Target, a BetI-type transcriptional repressor C-terminal domain-containing protein: MHFRRAVQSCDYRRIVGGNFDETQVSSAAMKAWLAFWASSMHQPMLYRLQQVSSRRLLSNLVSEFRRELPRQQAQEAGYGLAALIDGLWLRAALSGKPLDKPLAHSLTRHFITQHLPTD

Starting design, a 74-residue minibinder: VILTPKQEAEIFADMAQRVLESFEREVAEAGYATDSQRSDIEVITETIALLRKAAEQATGEEKSFHVLVNKAAQ

Here is the predicted structure of the unmutated complex.
């Protein structure tokens, strides 16, 4: 599946994982995510899980960018998008409010468009 | 209190389960798993088992999630 279509279609939820799913964006779920990240620094099995999850997200994003970009540019775009996704989660969790899904989709779509080649 | 240690273990197990299911779908669609994917699936599977055991052993008196998980790892 072409990355641009996946980001701009219902497959966008699949690529970003369940992080924007309603059961995962509640205030309680966001706080649990923060607790998980903090716990992962102190419990080896959780750290391994966090590394697996982070590596998988990055690999999937870079692979999609590689369809349109050279390796180094795709790696940079993939890192940036992964950071944006994590940052959106972090800001929502700290706000005590649910994640603003329309804004999250808009920001991620804009980021992707900025990194795709013109012409 | 934000979350009890039992609630944390249950939520983290559910998160890991969703990651596992996603990996399994990718492997099924590909028809094979790479060595890296097999290793990752094993890590996730072991983590789920540990967290669910920790949740089952929870008495409600645990001082922290780390205490609960360390007991289960014994």

The site on the target was mostly helical. Its hydrophobic surface included A32, W33, A35, F36, M45, L46, L49 and V52, with polar S39, H42 and Q43 and positively charged R55 and R56 alongside. The binder met it with three helices. All structures and binding outcomes described here were predicted computationally, not measured.

## Trial 1: D40P

D40P was predicted to weaken binding. In binder helix 2, D40 had rested against the target's V52 and formed a salt bridge with its R55. With proline, the binder could not be placed reliably. Proline removes the charge and a backbone hydrogen bond donor, so it may have both broken the ion pair and disturbed the helix. The starting design was retained.

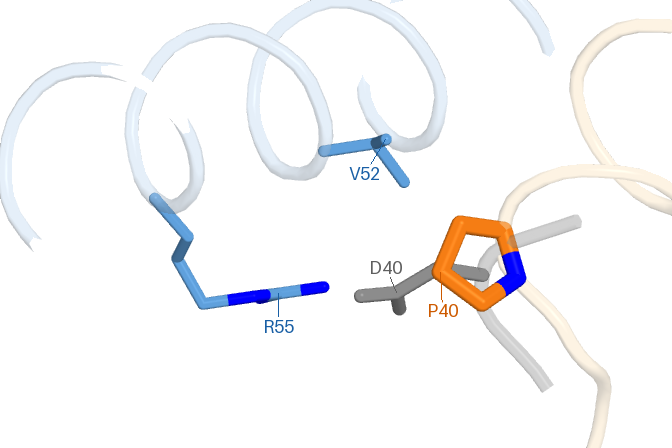
D40P, with the old side chain in gray, the new one in orange, and target residues V52 and R55 in blue. These views use one predicted model apiece and draw its polar contacts as dashes; the description keeps to bonds found in a majority of the models.

## Trial 2: F12V

With F12V, the modelled interaction became much stronger. F12, in binder helix 1, had contacted the target's A35, F36 and L46, whereas valine sat against A32, W33 and F36. Binder E8 and I11 gained contacts with target A32 and A28, respectively, and binder T47 gained a hydrogen bond to the target's M45 backbone. The smaller side chain probably let the helices settle more snugly. F12V was carried forward.

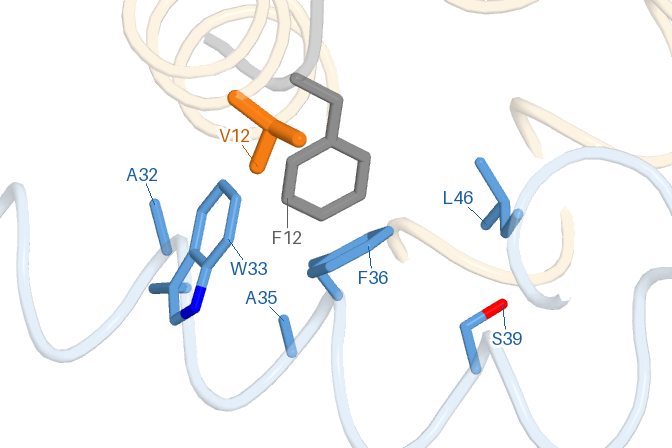
F12V among target residues A32, W33, A35, F36 and L46.

## Trial 3: V19E+S36Q

The calculation favored V19E+S36Q. In binder helix 1, V19 had only grazed the target's R56; glutamate formed a salt bridge with it and hydrogen-bonded to target S53. Q36, in helix 2, just reached target R55, where serine had made no steady contact. The new polar interactions plausibly outweighed losses elsewhere, including binder S22's hydrogen bond to target R56, although neither change was tested alone. Both were kept.

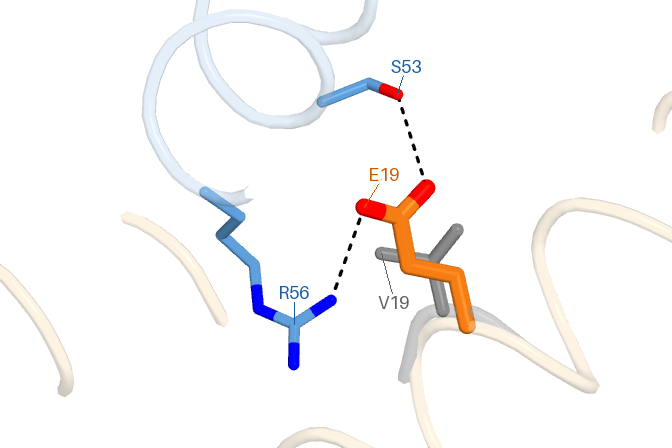
V19E beside target residues S53 and R56.

## Trial 4: L3F+E46F

L3F+E46F was predicted to impair binding and was dropped. In the binder's N-terminal loop, F3 kept leucine's contact with target A28 but exchanged A32 for K31. In helix 2, F46 lay against target M45, which glutamate had scarcely reached. Despite gains elsewhere, binder E8, I11 and V12 lost contacts with target A32, A28 and W33, respectively, suggesting that one or both rings displaced helix 1.

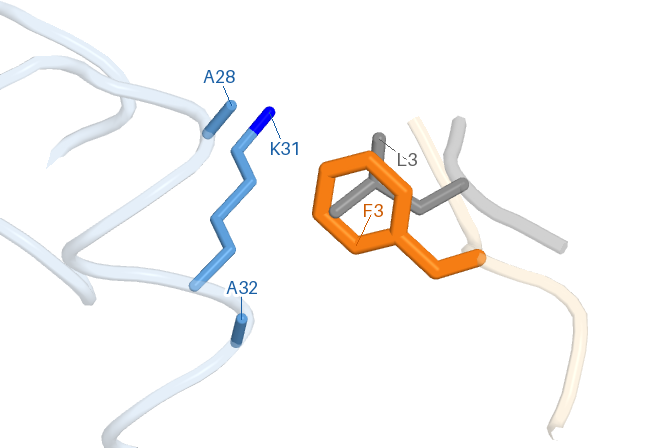
L3F with target residues A28, K31 and A32.

## Trial 5: L3Q

L3Q left predicted binding about the same and was not adopted. Glutamine also exchanged target A32 for K31, and it hydrogen-bonded to the target's A28 backbone. Binder S22 regained its bond to target R56, while binder H66 lost one to target S39. This loop position apparently did not require a hydrophobic residue.

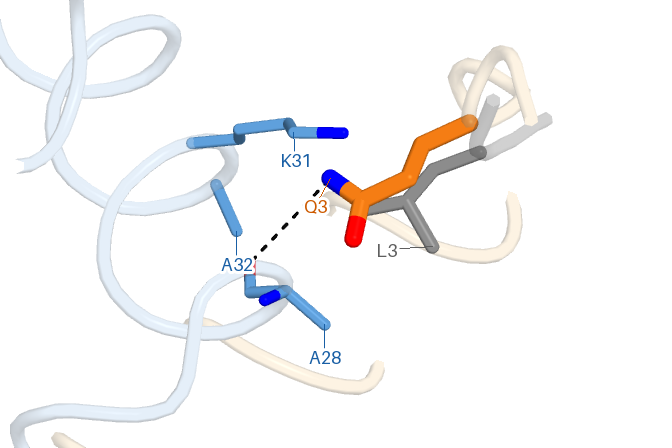
L3Q with target residues A28, K31 and A32.

## Trial 6: F23A+E46N

F23A+E46N was predicted to improve binding. In binder helix 1, F23 had leaned on the target's R56, which alanine hardly reached; N46, like the glutamate before it, only brushed target M45. Binder S22 recovered its hydrogen bond to target R56, and binder Q36 settled against target R55. Removing the ring may have given the arginine better access to polar partners, but the two changes were not separated. This became the best design so far.

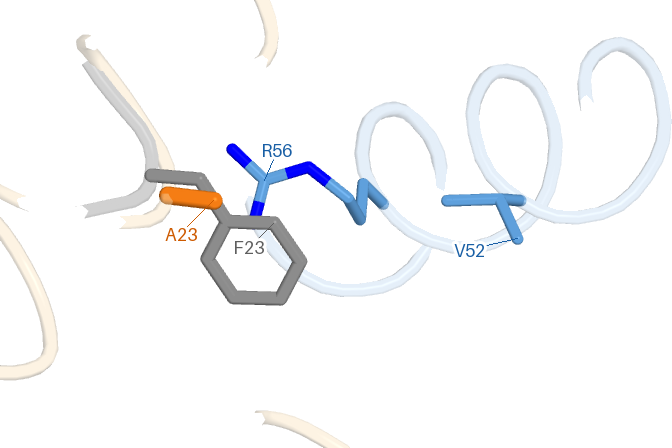
F23A near target residues V52 and R56.

## Trial 7: T47V+V69H

The modelled interaction weakened with T47V+V69H, and neither change was kept. In binder helix 2, V47 contacted target M45 and L49 but lacked the hydroxyl that had bonded to the M45 backbone. In helix 3, H69 retained valine's contact with target L46 but not Q43, while binder F65 and H66 lost packing against target L46 and S39, respectively. Either the missing bond or a disturbed helix 3 could have been responsible.

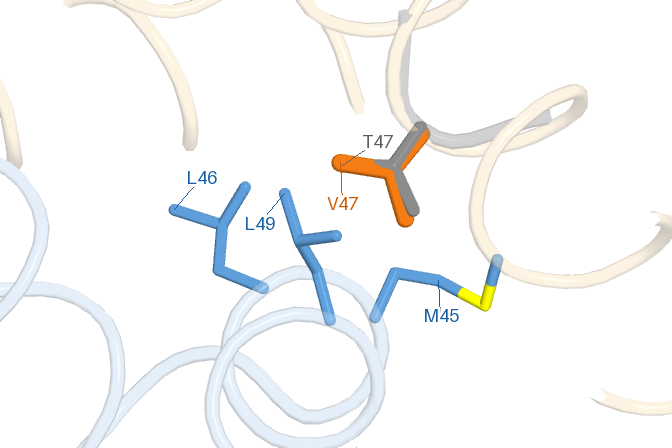
T47V with target residues M45, L46 and L49.

## Trial 8: L50M

The calculation was essentially indifferent to L50M. In binder helix 2, leucine had touched target M45, and methionine reached L46 as well. However, binder T47 lost its hydrogen bond to the target backbone, perhaps offsetting the added packing. Leucine was retained.

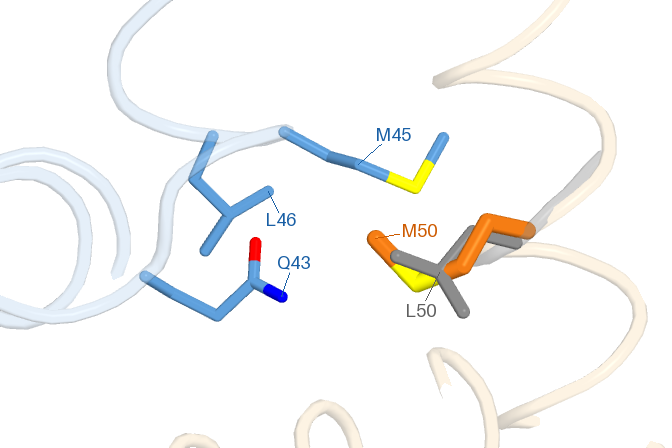
L50M beside target residues Q43, M45 and L46.

## Trial 9: H66L

H66L made little difference to predicted binding and was set aside. In binder helix 3, leucine preserved histidine's packing against target S39 and H42 and added Q43, but could not hydrogen-bond to S39. That bond therefore seemed replaceable by nonpolar contact.

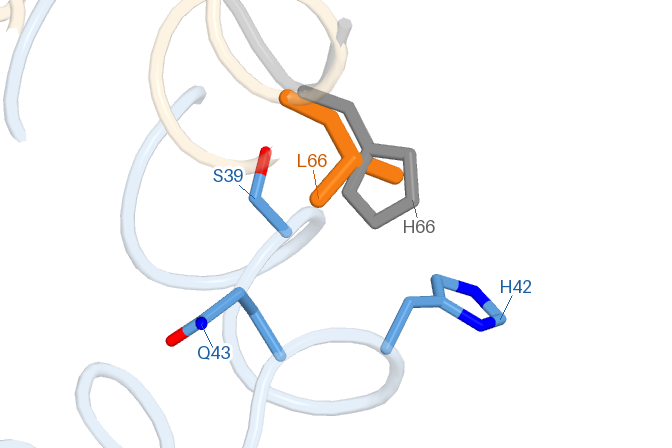
H66L facing target residues S39, H42 and Q43.

## Trial 10: E8F

E8F was disfavored by the calculation. Glutamate, in binder helix 1, had touched only target A32, while phenylalanine also reached K31 and A35. Yet binder V12, M15 and F65 lost contacts with target W33, A29 and A35, respectively. The ring appeared to gain its own contacts at the expense of surrounding hydrophobic packing, and E8 stayed.

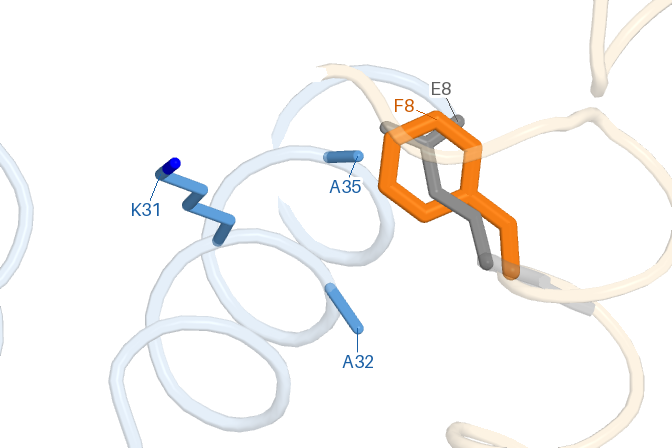
E8F against target residues K31, A32 and A35.

## Trial 11: N70S

Predicted binding was largely unchanged by N70S, which was not carried forward. Both side chains, in binder helix 3, only skimmed the target's Q43, consistent with a peripheral position. Elsewhere, binder T47 gained packing against target M45, and binder V69 lost contact with target Q43.

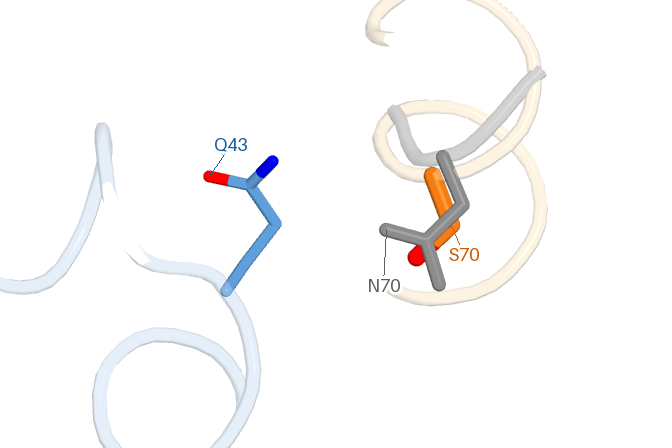
N70S near target residue Q43.

## Trial 12: E19H+V43W

E19H+V43W made the modelled interaction much weaker and was rejected. Binder H19 gave up glutamate's salt bridge to target R56, making only glancing contact with W33, S53 and R56. In binder helix 2, V43 had lain against target R48 and V52; tryptophan kept R48 but traded V52 for M45. Lost polar contact, excess bulk or both may have caused the decline.

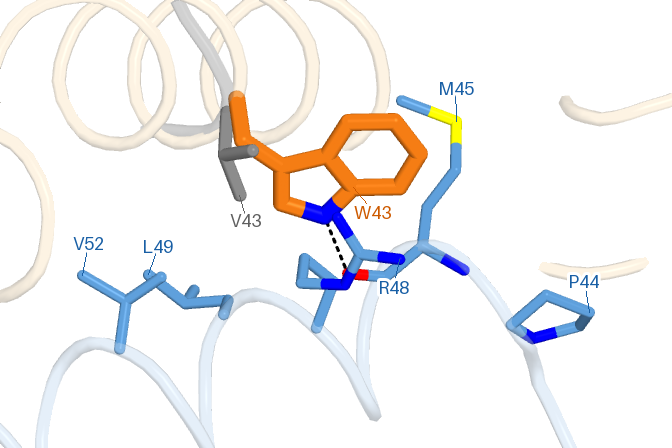
V43W among target residues M45, R48, L49 and V52.

## Trial 13: E19Q+T47V

With E19Q+T47V, predicted binding held roughly steady, and the best design so far remained in place. Binder Q19 hydrogen-bonded to target S53 without the salt bridge to R56, and binder V47 again replaced the bond to target M45 with packing. Unless the changes compensated for each other, neither lost interaction was essential. This cast suspicion on V69H in trial 7, without isolating it.

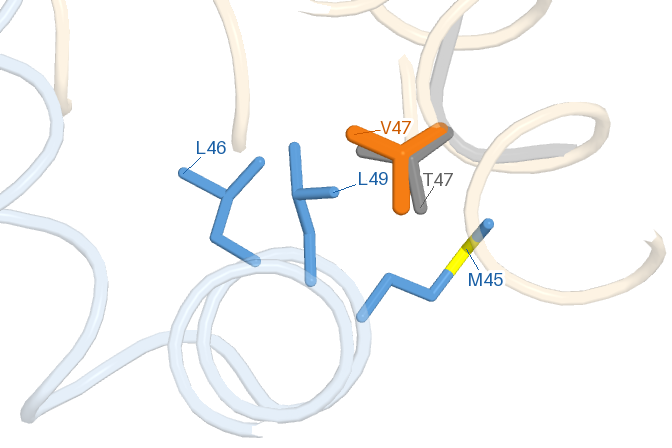
T47V alongside target residues M45, L46 and L49.

## Trial 14: I11Q+F65W

I11Q+F65W was predicted to weaken binding and was discarded. In binder helix 1, I11 had covered target A28, A29 and A32, but glutamine touched only A32. In helix 3, W65 kept phenylalanine's contacts with target A35, F36, S39 and L46 and added a hydrogen bond to S39. Binder E8, V12 and M15 also lost contacts, suggesting that helix 1 had loosened, though either change could have caused this.

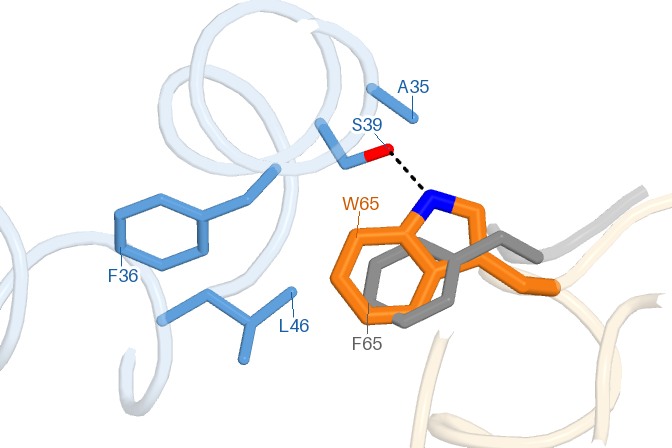
F65W with target residues A35, F36, S39 and L46.

## Trial 15: F65R

The calculation disfavored F65R, so phenylalanine stayed. Arginine lost the ring's packing against target F36 and L46 and only grazed A35 and S39. Binder H66 lost its hydrogen bond to target S39, and binder E8 and M15 also lost contacts. A flexible, charged side chain was probably a poor match for this largely nonpolar patch.

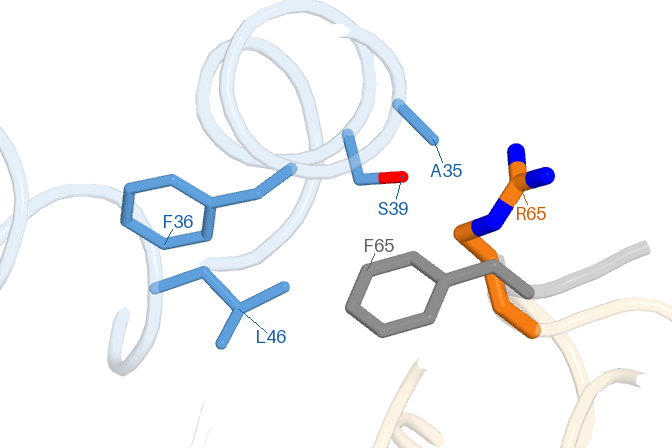
F65R with target residues A35, F36, S39 and L46.

## Trial 16: Q36D

Q36D had no appreciable effect on the modelled interaction and was not kept. In binder helix 2, glutamine had rested against target R55, whereas aspartate made no lasting contact despite its complementary charge. The glutamine contact thus appeared to contribute little.

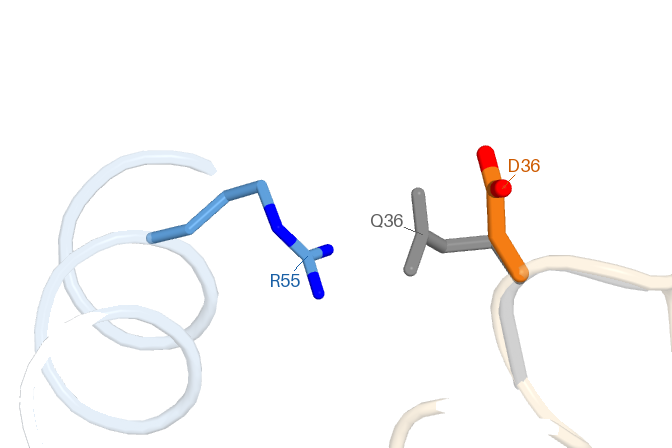
Q36D near target residue R55.

## The resulting design and the target's preferences

The best design overall carried F12V+V19E+F23A+S36Q+E46N. It was predicted to bind much more strongly than the starting design, and its interface was modelled with confidence.

Final sequence: VILTPKQEAEIVADMAQRELESAEREVAEAGYATDQQRSDIEVITNTIALLRKAAEQATGEEKSFHVLVNKAAQ

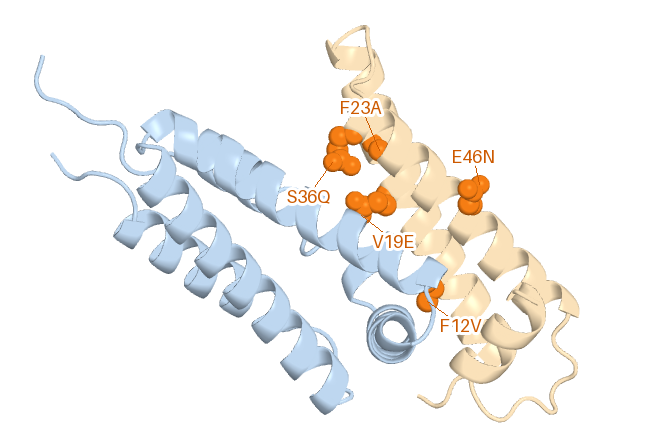
The whole final complex, with the target in pale blue, the binder in pale orange, and side chains that differ from the start as orange spheres.

The predictions favored closely fitted hydrophobic packing. In binder helix 1, I11, a compact V12 and M15 covered the target's A28, A29, A32, W33, F36 and W89. In helix 2, V43, I44, T47 and L50 met target M45, R48, L49 and V52. In helix 3, aromatic F65 covered target A35, F36 and L46, with V69 also resting on L46.

Around the target's arginines, the favored design placed acidic or polar side chains: binder D40 at R55, and binder E19, S22 and E26 at R56, with a small A23 nearby. Glutamine was tolerated at binder position 19 when paired with T47V, and positions 3, 36, 50, 66 and 70 each accepted an alternative without predicted gain.

The calculations argued against proline at binder position 40, arginine at 65, and phenylalanine at 8 or 12. They also disfavored L3F+E46F, T47V+V69H, I11Q+F65W and especially E19H+V43W, each judged only as a pair. Larger side chains often made new contacts while their neighbors lost others, so the predictions favored residues sized to let all three helices sit against the target together.